# Substitutions in a minibinder against an Actinomycetes PEP-utilizing family enzyme

The target is a PEP-utilizing family enzyme from Actinomycetes.

Target sequence: MPDKPIATGVACSKGIATGPVRLVRGVADFAAVRPGDVIVCRTTDPSWTVLFGLAAAVVTETGGILCHAAIVAREYGIPAVVAAEGAMAALENHRTVSVDGTRGRVYAALGFDGKA

Starting binder sequence: DSINVNFFFDGYHFSLEYEDGKLKIKYRSVKEKKWKEVSESEVSKEDLELLKKIYKKAVKTGDVDPYKMPEKFRNRLRRFIKFLKRRRR

This is the structural model for those sequences.
């Protein structure tokens, strides 16, 4: 894994995944979500469940091990980090991130283009 | 336990994890909640080597985005998905 995480929180659904950052602030952003996106948001509720089938990973700023995002992420078997305070601001300028749901950390993923 | 490596490609989510020295291969479409599994014995040697390479690279680098891989690699993964679609289970 890279040297330093750009966001940390509670490990709530194990695994690692890499994907494009998709900030989701509310229902208006749902149409922009594509399969394989890493969803980054403040919180989720049952109306957001449709997005979890699309997501490669989920990062939330609030919640805990029993919050909606954590429960649904485990149900879908996708990596997730919750309670990652400040995650939306930390990740908004990154095109692609890697989510380590086992350790509760998010890393910048520069991809092949970011490395000569 | 070993690390789960999850990735998305061409309409399918995959989860790879080693269990007792064997690669446990799980997959599901975006519309499904439940994972399906295929054993190593049901997968060609070439496809198994492909999946093992994905796993190894992801664990080593933390980067598990198959869309950034060479076109030959992506084409083989598409053929593997076609094989999975033909299975009745």
């Amino acid at each position: 894994m890279p040297d330093k995480p750009i966001a940390t929180g509670v490990a709530c659904s194990k695994g690692i995944a890499t994907g494009p950052v998709r900030l989701v602030r509310g229902v208006a952003d749902f149409a922009a979500v594509r399969p394989g996106d890493v969803i980054v948001c403040r919180t989720t509720d049952p109306s957001w469940t449709v997005l979890f089938g699309l997501a490669a990973a989920v990062v939330t700023e609030t919640g805990g091990i029993l919050c909606h995002a954590a429960i649904v992420a485990r149900e879908y078997g996708i990596p997730a980090v919750v309670a990652a305070e400040g995650a939306m601001a930390a990740l908004e300028n990154h095109r692609t991130v890697s989510v380590d749901g086992t350790r509760g950390r998010v890393y910048a993923a520069l991809g092949f283009d970011g490395k000569a | 336990d070993s690390i789960n490596v999850n990735f998305f490609f061409d309409g399918y989510h995959f989860s790879l994890e080693y269990e007792d020295g064997k690669l446990k291969i799980k997959y599901r479409s975006v519309k499904e909640k439940k994972w399906k599994e295929v054993s190593e014995s049901e997968v060609s040697k070439e496809d198994l080597e492909l999946l093992k390479k994905i796993y190894k690279k992801a664990v080593k680098t933390g980067d598990v985005d198959p869309y950034k891989m060479p076109e030959k690699f992506r084409n083989r993964l598409r053929r593997f998905i076609k094989f999975l679609k033909r299975r009745r289970r």

None of these binders has been made or assayed, and all structures and effects on binding are computed predictions.

## 1. Asn4→Val

Asn4, in the binder's first strand, lies against target Lys14 and shares a backbone hydrogen bond with target Ile16. Replacing it with valine is expected to enhance affinity over the starting design, and this design becomes the running best. Val4 keeps both interactions and also touches target Gly15. Its β-branched side chain favors an extended backbone, which may steady the pairing with the target strand.

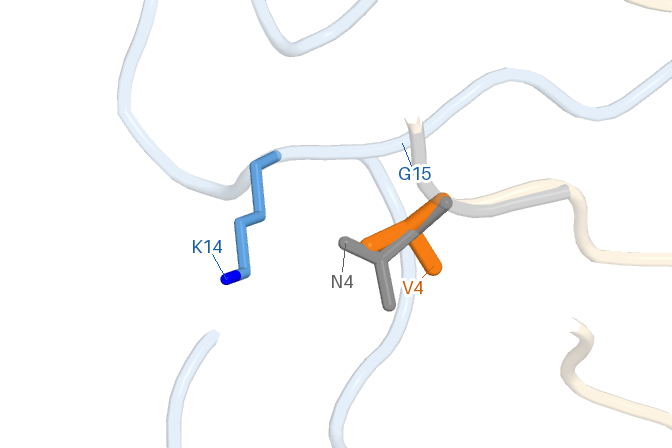
Asn4→Val beside target Lys14 and Gly15, with the old side chain in gray, the new one in orange and target residues in blue. The close-ups each come from a single predicted structure, whose polar contacts are dashed; the text follows the consensus of the predictions, so the two can differ.

## 2. Lys56→Glu

This substitution reverses a charge in the binder's first helix, where Lys56 has no consistent contact with the target. Predicted affinity is essentially unchanged, and the running best stands. Glu56 does not engage the target either, which probably explains the tolerance. A salt bridge appears between binder Lys33 and target Glu75, without evident net benefit.

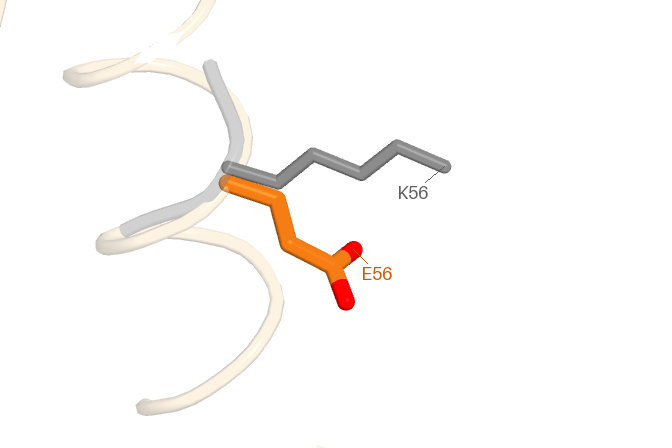
Lys56→Glu, with no target residue near enough to be drawn.

## 3. Gly62→Tyr

Gly62 sits in a binder loop and hydrogen-bonds to target Ser98 through its backbone. With tyrosine here, the design is a better predicted binder, and the substitution is carried forward. The backbone bond survives, while Tyr62 settles against target Met1, Pro2, Ile16, Asp100 and Tyr107 and hydrogen-bonds to target Arg103. An aromatic ring tipped with a hydroxyl seems well suited to this mixed nonpolar and charged patch, which glycine has no side chain to cover.

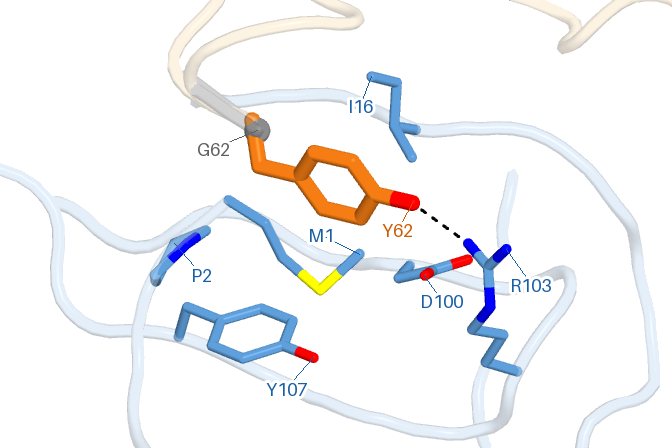
Gly62→Tyr among target Met1, Pro2, Ile16, Asp100, Arg103 and Tyr107.

## 4. Val4→Phe

Phenylalanine replaces the binder's first-strand valine, which touches target Lys14 and Gly15 and pairs with the backbone of target Ile16. The result is a much poorer predicted binder, so Val4 stays. Phe4 retains the Lys14 contact and the backbone bond but loses Gly15; elsewhere, binder Tyr62 gains a hydrogen bond to target Asp100. The ring may be too bulky to sit where the two backbones run close together.

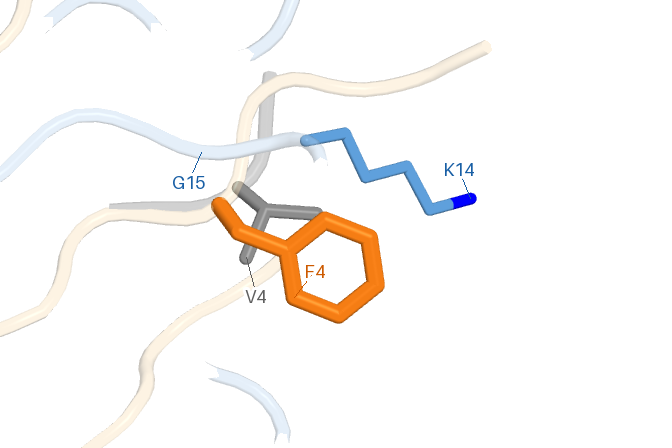
Val4→Phe next to target Lys14 and Gly15.

## 5. Lys33→Leu

Binder Lys33 reaches from a loop to rest on target Tyr76. Leucine leaves expected affinity about where it was and is not adopted. Leu33 also meets Tyr76, and binder Asp63 picks up a contact with target Ala109. The tyrosine apparently accepts either leucine or the hydrocarbon stem of lysine as a partner.

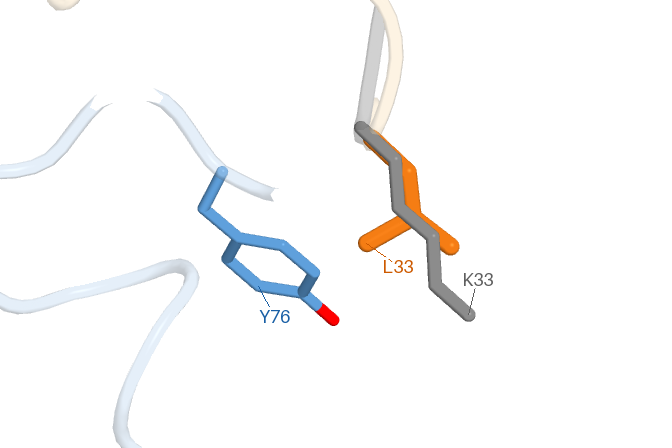
Lys33→Leu alongside target Tyr76.

## 6. Asp63→Ser

The binder loop residue Asp63 only grazes target Thr18, Ser98, Ala109 and Leu110. Exchanging it for serine gives a comparable predicted binder, and the running best keeps aspartate. Ser63 brushes the same residues just as lightly, suggesting that the negative charge contributes little here.

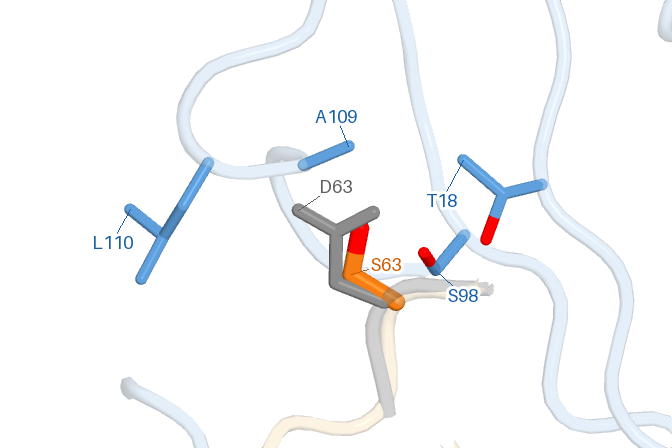
Asp63→Ser near target Thr18, Ser98, Ala109 and Leu110.

## 7. Phe8→Ser

Phe8, on the binder's first strand, covers Pro35 and Gly36 in a target loop. Serine is expected to reduce affinity sharply and is discarded. Ser8 makes only glancing contact with target Gly36 and Ala56, and a new contact between binder Val30 and target Leu54 does not compensate. Proline and glycine offer a surface on which a ring can lie closely, and a small polar side chain probably leaves it uncovered.

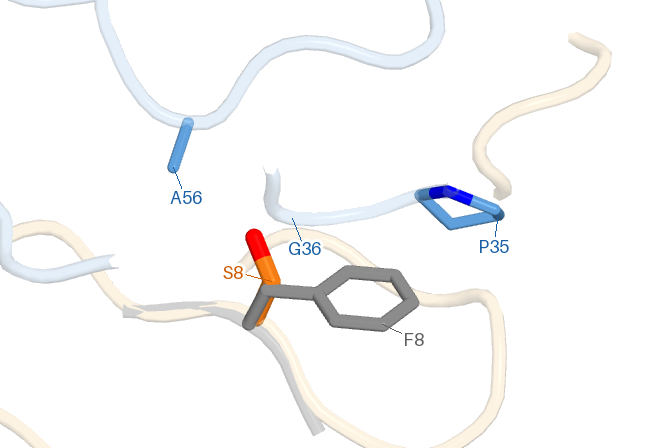
Phe8→Ser with target Pro35, Gly36 and Ala56.

## 8. Asn6→Gly

In the same binder strand, Asn6 pairs with the backbone of target Ile16, hydrogen-bonds to that of target Gly77 and touches target Pro79. Glycine makes a far poorer predicted binder, and Asn6 is retained. Of those interactions, only the Ile16 pairing remains. A salt bridge from binder Glu17 to target Lys14 and a hydrogen bond from binder Tyr62 to target Asp100 appear, but the lost side-chain contacts, perhaps together with a more flexible strand, seem to outweigh them.

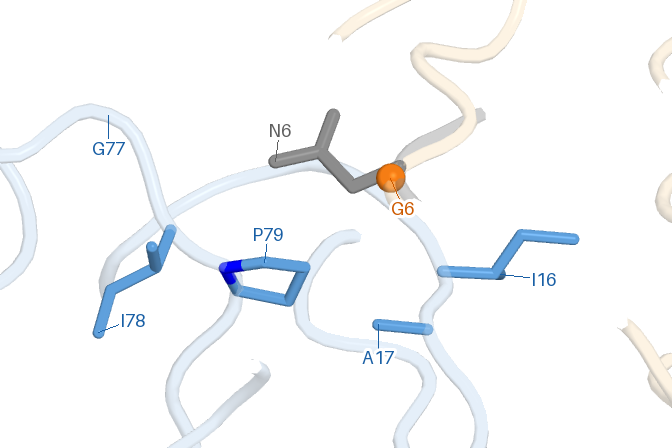
Asn6→Gly amid target Ile16, Ala17, Gly77, Ile78 and Pro79.

## 9. Val64→Tyr

Val64, in a binder loop, uses its backbone to hydrogen-bond to target Thr18. Tyrosine has no appreciable effect on predicted affinity and is not carried forward. Tyr64 leans on Thr18 in place of that bond. Meanwhile, binder Tyr62 bonds to target Asp100, and binder Asp63 touches target Ala109 and bonds to the backbone of target Leu110. The gains and the loss may roughly cancel.

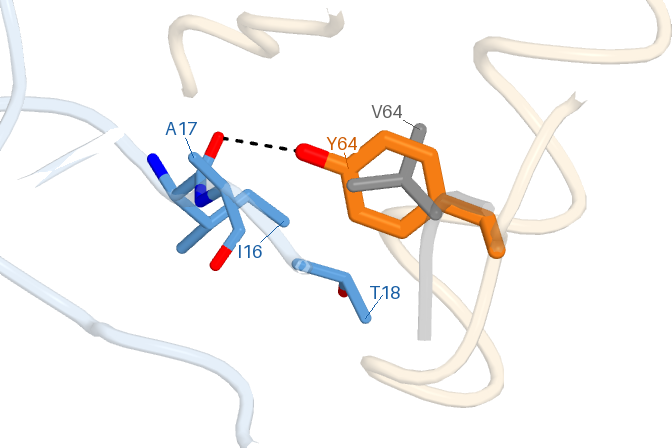
Val64→Tyr beside target Ile16, Ala17 and Thr18.

## 10. Ala58→Ile

From the binder's first helix, Ala58 scarcely reaches target Ile16. Enlarging it to isoleucine is expected to reduce affinity, so alanine stays. Ile58 does make firmer contact with Ile16, and binder Arg28, Tyr62 and Asp63 gain interactions, but binder Val64 loses its backbone bond to target Thr18. The extra bulk may displace the adjoining loop, although the lost bond is an incomplete explanation because design 9 tolerates its absence.

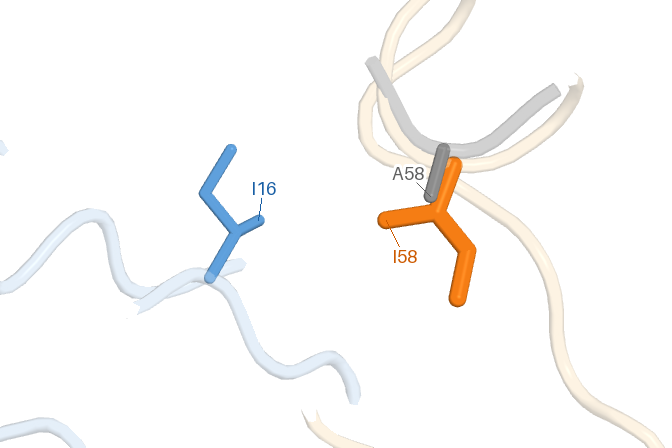
Ala58→Ile next to target Ile16.

## 11. Phe8→Met

Methionine takes the place of the binder ring that lies over target Pro35 and Gly36. This design is a poorer predicted binder and is set aside, though the penalty is smaller than with serine. Met8 still touches both residues. Elsewhere, binder Asp63 gains a bond to the backbone of target Leu110, and binder Tyr62 loses its bond to target Arg103. A flexible nonpolar chain seems to replace a flat, rigid ring only in part.

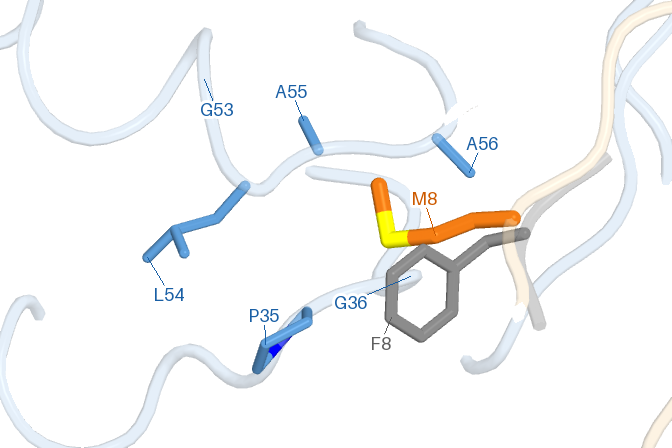
Phe8→Met with target Pro35, Gly36 and Gly53 through Ala56.

## 12. Lys31→Gly

Lys31 occupies a binder loop and makes no lasting contact with the target. Removing its side chain is expected to enhance affinity, and the design becomes the running best. Gly31 forms a backbone-to-backbone hydrogen bond with target Gly53, and neighboring binder Val30 meets target Leu54, although binder Tyr62 gives up its bond to target Arg103. Glycine can adopt backbone angles that are unfavorable for other residues, which may let this loop approach the target more closely.

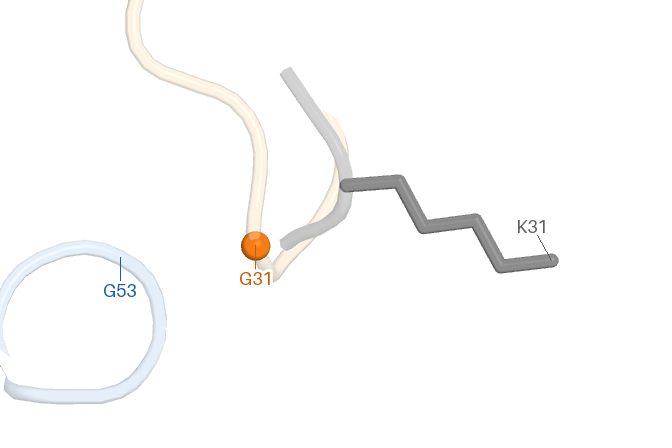
Lys31→Gly near target Gly53.

## 13. Lys33→Gly

In the same loop of the running best, Lys33 lies along target Glu75 and Tyr76 and forms a salt bridge with Glu75. Glycine here yields a much poorer predicted binder and is rejected. Gly33 hardly reaches either residue. Because leucine is tolerated in the earlier background of design 5, lost side-chain packing or a looser loop is a likelier cause than loss of charge alone.

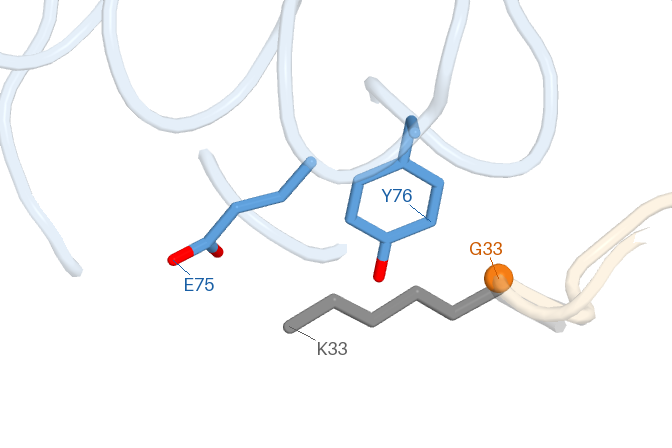
Lys33→Gly beside target Glu75 and Tyr76.

## 14. Val30→Leu

The binder loop residue Val30 contacts target Pro35 and Leu54. Lengthening it to leucine is expected to reduce affinity greatly, and valine is kept. Leu30 holds on to Pro35 alone, while binder Phe8 shifts from Pro35 toward target Leu54, Ala55 and Ala56. Binder His13 and Arg28 lose their hydrogen bonds to the target backbone at Leu54 and Gly53, respectively. The longer side chain probably crowds a closely fitted cluster.

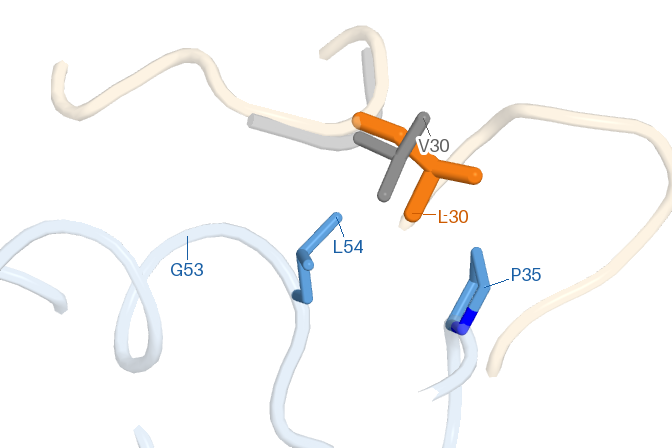
Val30→Leu among target Pro35, Gly53 and Leu54.

## 15. His13→Ser

His13, in the binder's second strand, hydrogen-bonds to the backbone of target Gly53 and Leu54. The serine design is a far poorer predicted binder, leaving the running best unchanged. Ser13 has no stable target contact, presumably because it is too short to span the gap. Binder Arg28 also moves from target Gly53 to target Tyr76, which suggests that histidine helps organize its neighbors.

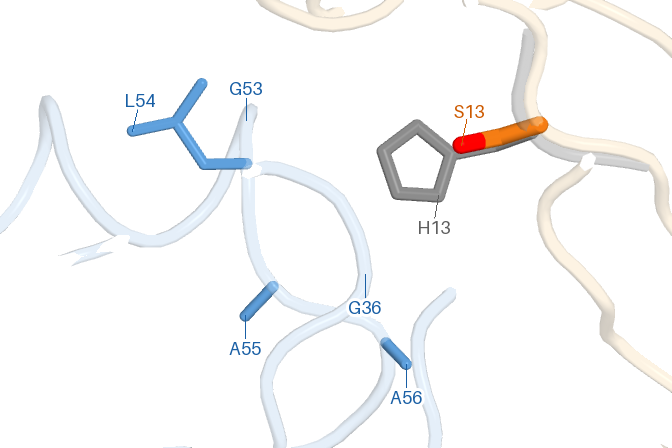
His13→Ser with target Gly36 and Gly53 through Ala56.

## 16. Val64→Leu

Leucine replaces the binder loop valine whose backbone bonds to target Thr18. Expected affinity holds about level, and Val64 remains. Leu64 loses the bond and only skims Thr18, while binder Lys68 gains a contact with target Gly111. Together with the tyrosine result, this suggests that neither the exact side chain nor this bond is decisive.

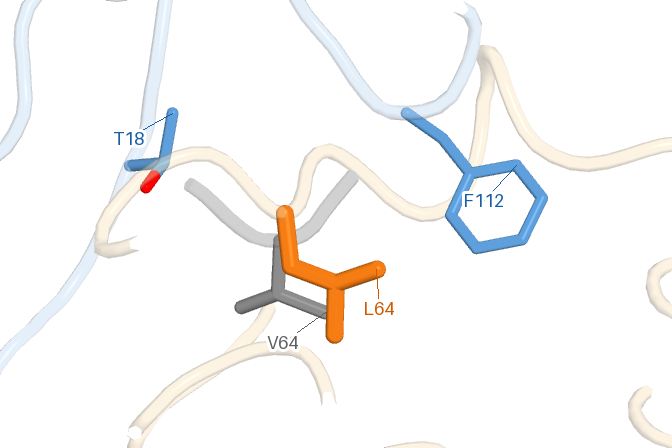
Val64→Leu near target Thr18 and Phe112.

## 17. Tyr62→Gly

This substitution restores the binder's starting loop residue. Tyr62 currently touches target Met1, Pro2, Ile16, Asp100 and Tyr107, with hydrogen bonds to Asp100 and, through its backbone, to target Ser98. The reversion is expected to reduce affinity, so tyrosine stays. Gly62 preserves only the Ser98 bond, supporting the inference from design 3 that the benefit comes from the side chain covering this patch.

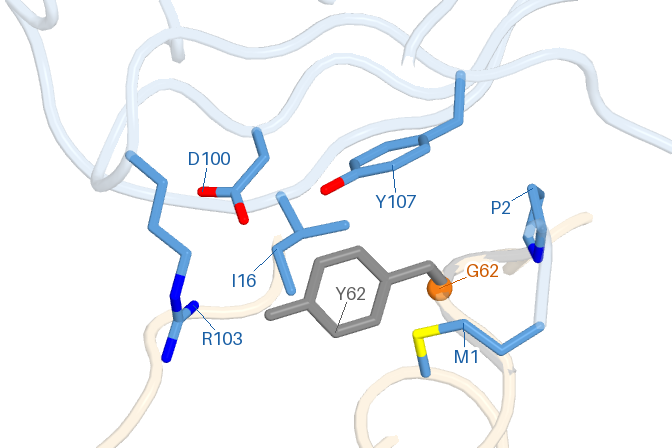
Tyr62→Gly among target Met1, Pro2, Ile16, Asp100, Arg103 and Tyr107.

## 18. Arg28→Val

Arg28 extends from the binder's third strand to hydrogen-bond with the backbone of target Gly53. Valine produces a much poorer predicted binder and is not retained. Val28 does not engage the target, and binder His13 loses its bond to the backbone of target Leu54. Although valine suits a strand, it lacks the reach and hydrogen-bond donors that this position appears to need.

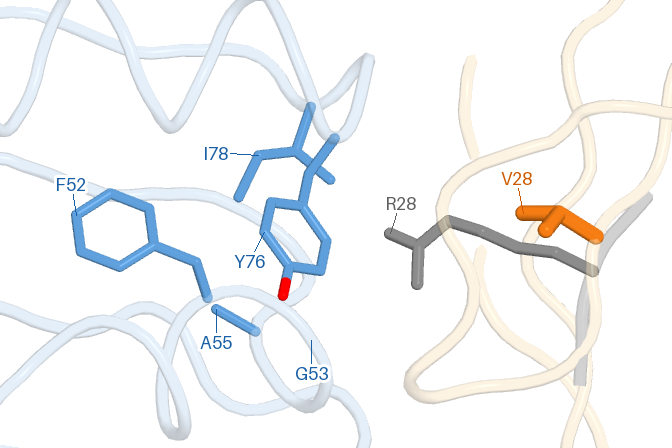
Arg28→Val with target Phe52, Gly53, Ala55, Tyr76 and Ile78.

## 19. Asp63→His

In the running best, loop residue Asp63 rests against target Ala109. With histidine, the design is neither a better nor a poorer predicted binder, and aspartate is kept. His63 touches target Ala109 and Leu110 and hydrogen-bonds to target Ser98 and the Leu110 backbone. Binder Tyr62 regains its bond to target Arg103, but binder Lys60 loses a backbone bond to target Met1. That loss, or the cost of stripping water from polar groups, may offset the new contacts.

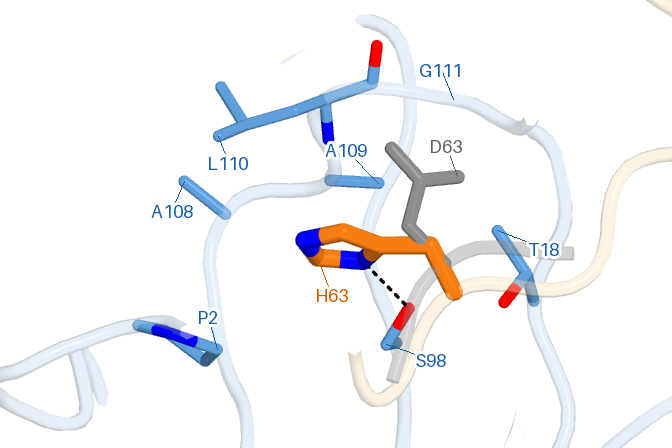
Asp63→His amid target Pro2, Thr18, Ser98 and Ala108 through Gly111.

## The final design and what the predictions favor

The overall best is design 12, which combines Asn4→Val, Lys31→Gly and Gly62→Tyr. It is a far better predicted binder than the starting design, and its interface is modelled with confidence.

Final binder sequence: DSIVVNFFFDGYHFSLEYEDGKLKIKYRSVGEKKWKEVSESEVSKEDLELLKKIYKKAVKTYDVDPYKMPEKFRNRLRRFIKFLKRRRR

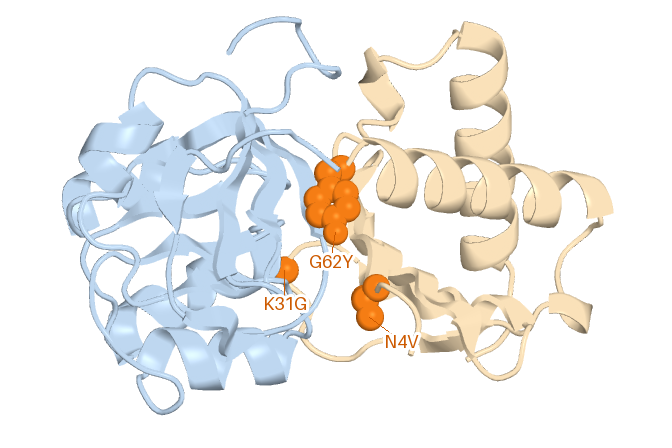
The final complex, with the target in pale blue, the binder in pale orange and the side chains that differ from the start as orange spheres.

The predictions favor a binder whose first strand pairs with the target backbone at Ile16. Along that strand, they prefer compact valine to asparagine or phenylalanine at position 4, asparagine at position 6 to reach target Gly77 and Pro79, and an aromatic ring at position 8 over target Pro35 and Gly36. Tyrosine at binder position 62 extends the interface across the patch around target Pro2, Asp100 and Tyr107.

Around target Gly53 and Leu54, the favored partners are those that can hydrogen-bond to the backbone: binder His13, Arg28 and Gly31, with a closely fitting Val30 beside them. Binder position 33 appears to need enough side chain to lie against target Tyr76, as lysine and leucine both do.

The predictions argue against adding bulk at binder positions 4, 30 and 58, and against trimming the side chains at 6, 8, 13, 28, 33 and 62. Binder positions 56, 63 and 64 accept the substitutions tried without a gain in predicted affinity, even where new contacts form.